The target, a gammaproteobacterial dinitrogenase iron-molybdenum cofactor protein: MSQLAEVNCVAELDVEADKLLVAFASSDGEIINQHFGSSSGFHVYSIDADSAIPLAAKSFGKELRDGNEDKLKPKLAWLNGCDLVYCGSVGGSATNELIKLGAHPVIVKGGPDIEEVVAEIQKELAGTLSPLLERIFKQKSGKDQGRFDEMADEEWDE

The starting design, a 70-residue minibinder: SLKPAEEEAEFKENLRRIARRGMARVRAKIAAYRAEGPTPGNLAAIAKLQRELEGNDAFRRRKLPEDVQQ

Predicted complex (target, then binder):
Amino acid sequence: MSQLAEVNCVAELDVEADKLLVAFASSDGEIINQHFGSSSGFHVYSIDADSAIPLAAKSFGKELRDGNEDKLKPKLAWLNGCDLVYCGSVGGSATNELIKLGAHPVIVKGGPDIEEVVAEIQKELAGTLSPLLERIFKQKSGKDQGRFDEMADEEWDE
Amino acid sequence: SLKPAEEEAEFKENLRRIARRGMARVRAKIAAYRAEGPTPGNLAAIAKLQRELEGNDAFRRRKLPEDVQQ
Repeated sequence: MSQLAEVNCVAELDVEADKLLVAFASSDGEIINQHFGSSSGFHVYSIDADSAIPLAAKSFGKELRDGNEDKLKPKLAWLNGCDLVYCGSVGGSATNELIKLGAHPVIVKGGPDIEEVVAEIQKELAGTLSPLLERIFKQKSGKDQGRFDEMADEEWDE
Repeated sequence: SLKPAEEEAEFKENLRRIARRGMARVRAKIAAYRAEGPTPGNLAAIAKLQRELEGNDAFRRRKLPEDVQQ
């Protein structure tokens, strides 16, 4: 079972709003080499222009790829809170569910190093945000506004 | 193919390696800012990165109770 922070989903991680939460489908935490639905693990990083810190990971063990979409539910439940999910491939049903969670799936070929992808993300964060990243941060700002509904009371007549 | 217990042990070892490498990258970034000089922006960035090192170390200690206890 997972040895990282014992969270029920990524949304429980306490990170600053300007951090990008990015999951990588990986069997070894080094390369992005897994199909989403049968991935043996996901590694989640908190990324900004200056740092990329692994915060959480979840093992799903070895699973046979048999088209049973019930296997998606645990992965989707745990990935709730991610902004991006990088994987070697992903099916249309999983794509739809990820988009409903607010997580954008990104397909990468050839098993690239997570480090290379992180560097590319950081380059965008340090420079001009892509339309995708602009949209993601706009969505995150909207979601975080609900957290601030408990604003401090100001007693003006005191 | 590995047995389930061996798969979990390998997963834990990979996490340890990844955490150590992540910390090394943060330390390298701090060194790079120091080499640029002590501008107010660089000093603020260094302080933020140092706090991340402290959080990552505490996180690692809790993640692997059998292998990371001090």

The binder's two helices lay against the target's strands around Ile53 to Ser59, a largely nonpolar patch bordered by acidic residues including Glu30, Asp50 and Glu115. All structures and outcomes here were computed, not measured, with each effect resting on a prediction model's assessment of the interface. Each step made substitutions in the parent, the leading design at that point, and was compared with it.

## Step 1: Asn14→His and Lys63→His

Binder Asn14 hydrogen-bonded to the backbone of target Asp28, while binder Lys63 grazed target Ala5. The double substitution ranked about level, and the parent stayed. In a shifted pose, His14 rested against target Asp28 and His63 found no steady partner.

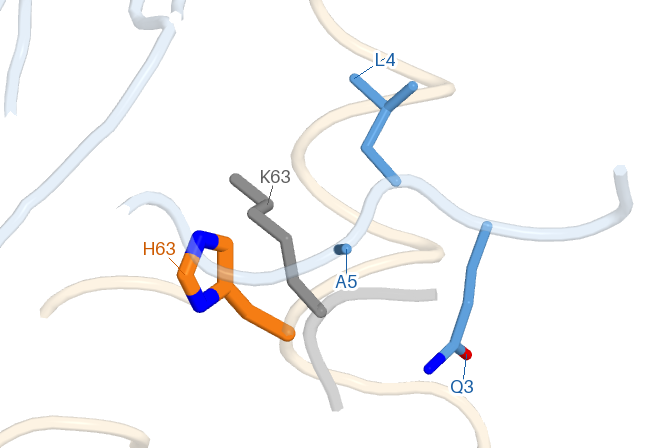
Lys63→His, with the old side chain gray, the new one orange, and target Gln3, Leu4 and Ala5 blue. Each close-up shows one of several predicted models, with close polar atoms joined by dashes; the description keeps to bonds found in a majority of the models.

## Step 2: Asn14→Lys

The same asparagine, bonded to target Asp28, became lysine on its own. This variant ranked lower and could not be placed confidently. Lysine may be too long and flexible for a spot that accommodated asparagine and histidine.

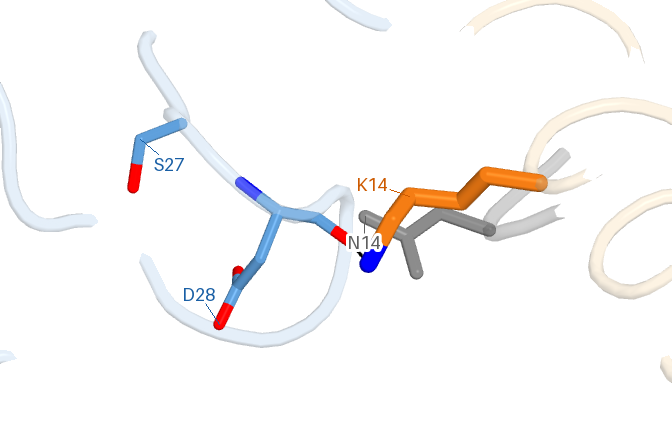
Asn14→Lys beside target Ser27 and Asp28.

## Step 3: Gly55→Met and Phe59→Met

On the binder's second helix, Gly55 had no steady contact and Phe59 leaned on target Leu55. The pair was predicted to stabilize the complex and was carried forward. Met59 touched target Leu13, Asp14 and Leu55, Met55 brushed target Asp14 to Glu16, and binder Arg51 gained a salt bridge to target Glu16. Flexible nonpolar side chains probably broadened the contact, though neither substitution can be credited alone.

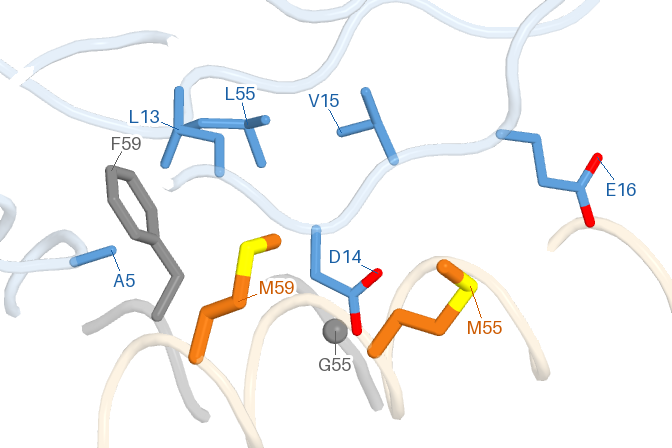
Gly55→Met and Phe59→Met near target Leu13 to Glu16 and Leu55, with the old binder overlaid on the new pose.

## Step 4: Arg21→Phe

Binder Arg21 formed salt bridges with target Glu30 and Glu115. Phenylalanine was expected to hurt badly. No reliable pose emerged, plausibly because an uncharged ring cannot satisfy those carboxylates.

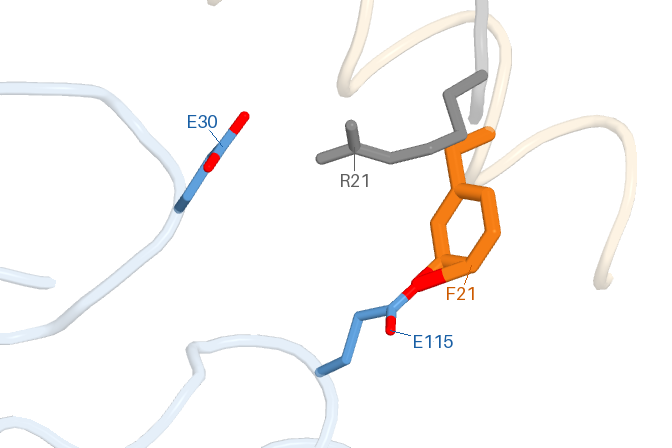
Arg21→Phe with target Glu30 and Glu115.

## Step 5: Asn56→Tyr

In this parent, binder Asn56 lay against target Leu55. The tyrosine variant ranked far lower. Its ring reached target Pro54, but the binder shifted, losing its Ile18 contact with that proline and its salt bridges to target Glu16 and Lys19. This particular pose apparently had little room for the ring.

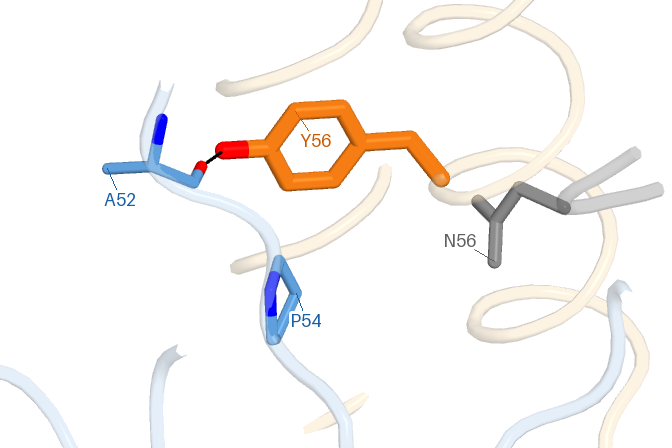
Asn56→Tyr near target Ala52 and Pro54, with the old binder overlaid on the new pose.

## Step 6: Phe11→Glu

Binder Phe11 covered target Ala57, Lys58 and Ser59. With glutamate, the design was much less likely to bind, by the model, and its placement was uncertain. A carboxylate is presumably a poor replacement for a broad ring lying on a strand.

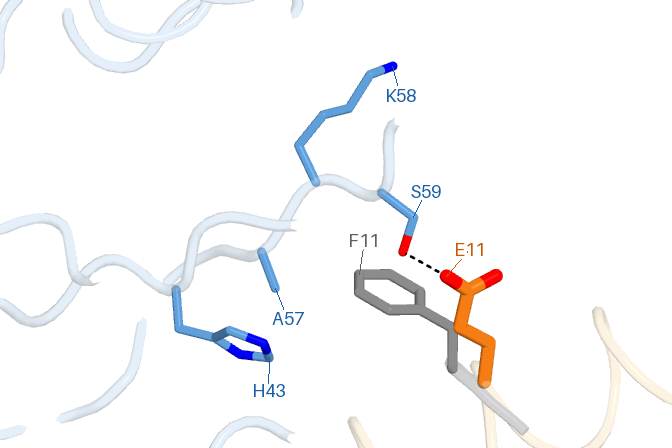
Phe11→Glu with target His43 and Ala57 to Ser59.

## Step 7: Arg51→Ala and Arg62→Glu

Binder Arg51 paired with target Glu16, and binder Arg62 lightly touched target Val7 and Glu12. Replacing both was predicted to destabilize the complex. Neither new residue held a contact, and binder Met59 lost its packing. Reduced positive charge near an acidic stretch could explain this, but the two effects cannot be separated.

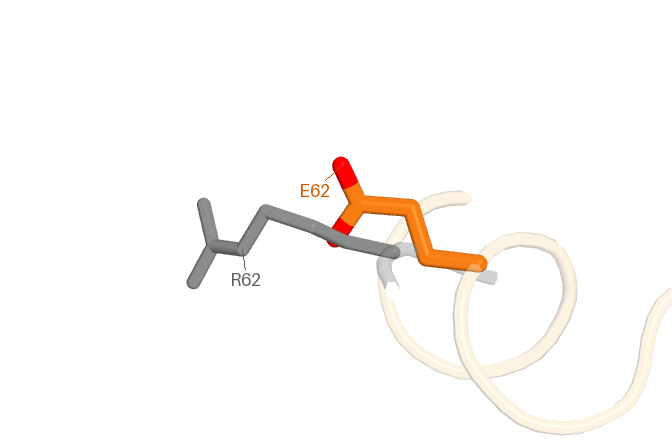
Arg62→Glu, with the old binder overlaid on the new pose and no target residue near enough to draw.

## Step 8: Lys63→His

Binder Lys63 had no steady partner in this parent. Histidine ranked higher and was kept. The pose shifted, with His63 nestling against target Glu6, Ala56 and Ala57 and hydrogen-bonding to the Ala57 backbone. A compact polar ring seems suited to this strand. It made no such contacts in step 1, so its benefit probably depended on the accompanying sequence.

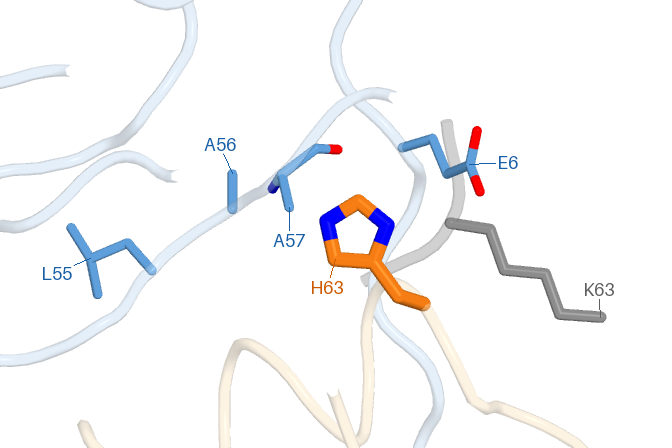
Lys63→His near target Glu6, Ala56 and Ala57, with the old binder overlaid on the new pose.

## Step 9: Arg17→Met

Binder Arg17 made a salt bridge to target Glu30 and a hydrogen bond to the target's Asp28 backbone. Methionine was predicted to destabilize the complex severely. The binder moved and Met17 held no contact, likely because methionine offers length without charge or hydrogen-bond donors.

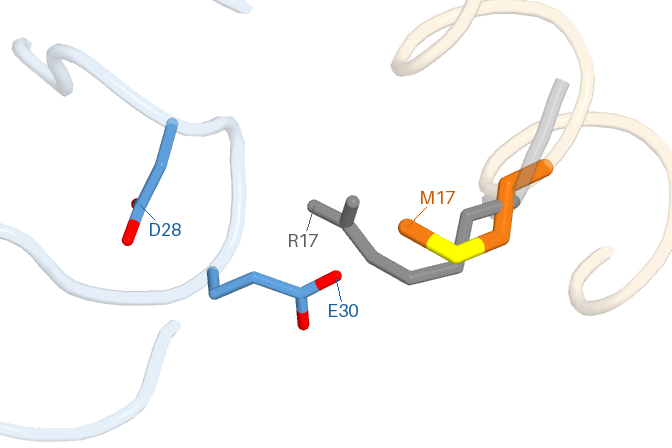
Arg17→Met beside target Asp28 and Glu30.

## Step 10: Phe11→His and Arg61→His

Binder Phe11 still covered target Ala57 to Ser59, while binder Arg61 lay along target Gln3 and Leu4, bonding to the latter backbone to backbone. Together the substitutions ranked far lower. In the altered pose, His11 only skimmed target Ser59 and His61 was disengaged. Either lost contact could have been responsible.

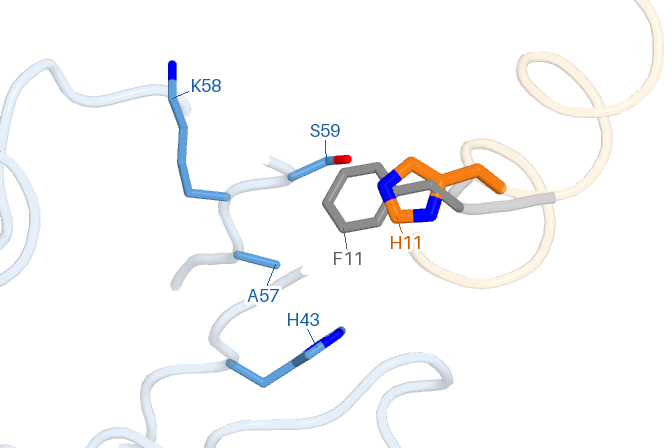
Phe11→His with target His43 and Ala57 to Ser59.

## Step 11: Arg25→Trp

Binder Arg25 formed a salt bridge with target Glu115. By the model, tryptophan made binding much less likely. Trp25 settled on target Ser51 instead, and the shift cost binder Lys48 its bridge to target Asp50. The original charge pair probably helped hold the helices in register.

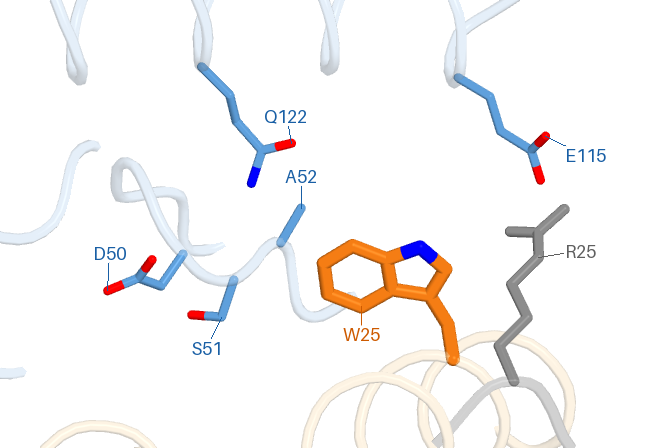
Arg25→Trp near target Asp50, Ser51 and Glu115.

## Step 12: Phe11→Gln

Glutamine replaced the binder's ring over target Ala57 to Ser59, a change expected to hurt greatly. Gln11 scarcely reached target Ser59, and binder Arg17 lost its hydrogen bond to target Asp28 as the pose moved. Since glutamine is neutral, lost ring packing seems a better explanation of step 6 than charge alone.

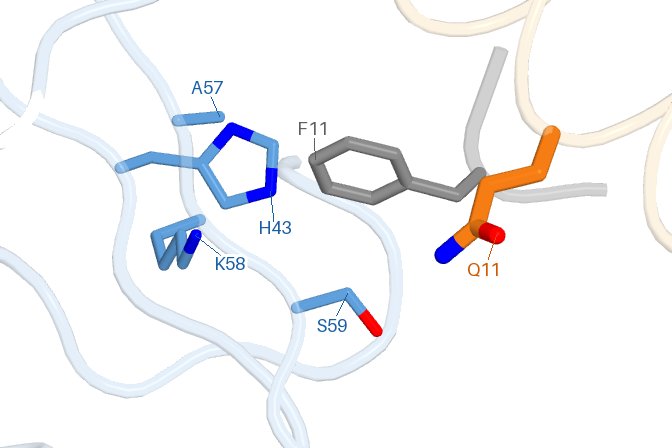
Phe11→Gln with target His43 and Ala57 to Ser59.

## Step 13: Lys48→His

Binder Lys48 was paired with target Asp50. The histidine variant ranked lower. His48 made no lasting contact, probably being too short and too seldom charged to keep the salt bridge.

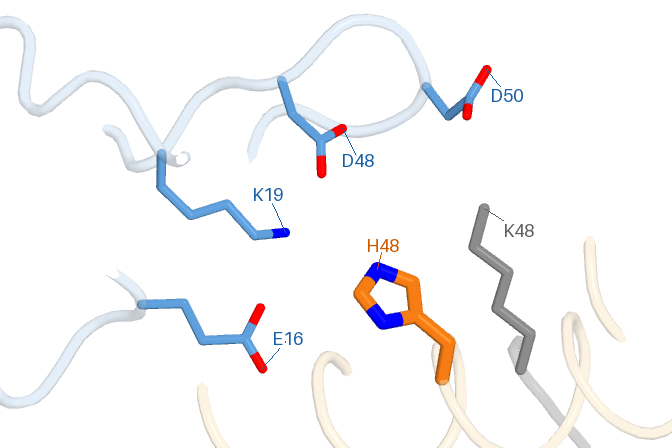
Lys48→His near target Asp48 and Asp50.

## Step 14: Ile18→Tyr

Binder Ile18 fitted against target Gly29 and Pro54. Tyrosine was predicted to destabilize the complex strongly. The model found no convincing arrangement, suggesting that this spot was too tight for a large ring.

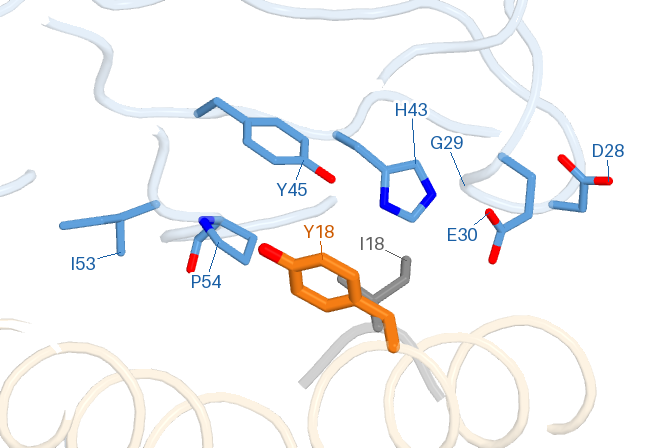
Ile18→Tyr near target Gly29, Tyr45 and Pro54, with the variant overlaid on the parent's pose.

## Step 15: Asn56→Tyr

Binder Asn56 now only grazed target Ile53 and Pro54. Tyrosine was expected to help, and it joined the parent. Tyr56 packed against both residues without shifting the pose, although binder His63 lost touch with target Glu6. This parent differed from that of step 5 only by His63, which had apparently repositioned the binder so that the ring fitted.

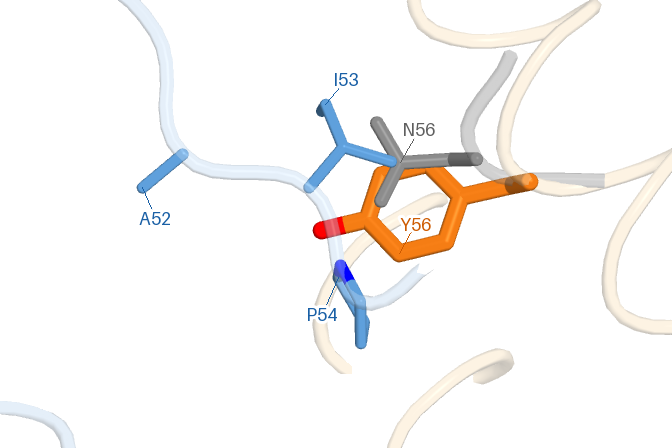
Asn56→Tyr with target Ala52, Ile53 and Pro54.

## Step 16: Tyr56→Ile and Val68→Lys

Binder Tyr56 sat on target Ile53 and Pro54, while Val68, in the binder's tail, had no steady contact. The pair ranked lower. Ile56 kept the same partners and Lys68 found none, but the binder lost its salt bridge to target Asp50 and its backbone bond to target Leu4. Isoleucine may fill the space less well, though the lysine could also have contributed.

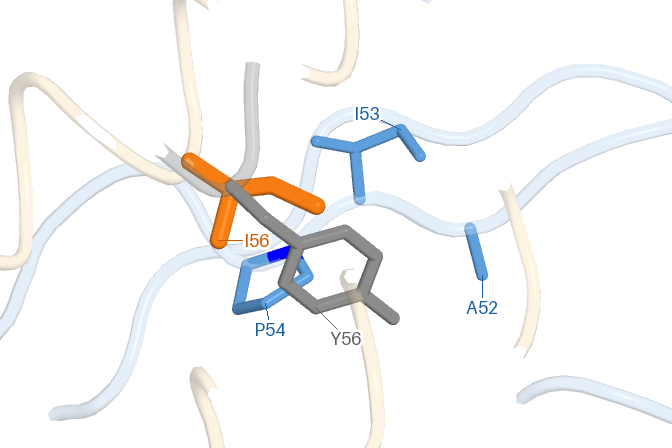
Tyr56→Ile with target Ala52, Ile53 and Pro54.

## Step 17: Phe11→Tyr

This substitution added a hydroxyl to the binder's ring over target Ala57 to Ser59. The variant ranked far lower and had no dependable pose. Aromatic character alone was apparently insufficient, and the hydroxyl may have been crowded or buried without a partner.

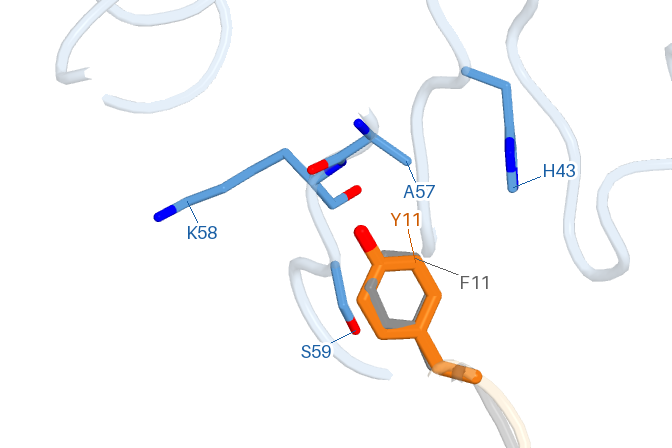
Phe11→Tyr near target His43 and Ala57 to Ser59, with the variant overlaid on the parent's pose.

## What the predictions favor

The best design came from step 15 and carried Gly55→Met, Asn56→Tyr, Phe59→Met and Lys63→His. It ranked far higher than the start.

Its sequence: SLKPAEEEAEFKENLRRIARRGMARVRAKIAAYRAEGPTPGNLAAIAKLQRELEMYDAMRRRHLPEDVQQ

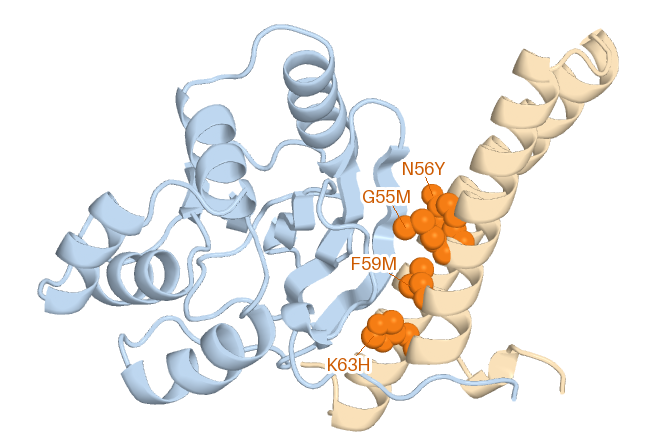
The final complex, with the target pale blue, the binder pale orange, and side chains that differ from the start as orange spheres.

On the binder's first helix, the predictions favor phenylalanine at 11 over target Ala57 to Ser59, and a compact hydrophobic residue like isoleucine at 18 against target Gly29 and Pro54. Around that core they favor long, positive side chains: binder Arg17, Arg21 and Arg25 facing target Glu30 and Glu115, and Lys48 on the second helix facing target Asp50.

Further along that helix, they favor Met55 and Met59, tested only together, and Tyr56, all covering target Ile53 to Leu55. Binder His63 adds a hydrogen bond to the target's Ala57 backbone, and Tyr56 was favored only with it present. The predictions argue against polar groups at binder position 11, a bulky ring at 18, lysine at 14, and removing the positive charges that meet the target's acidic rim.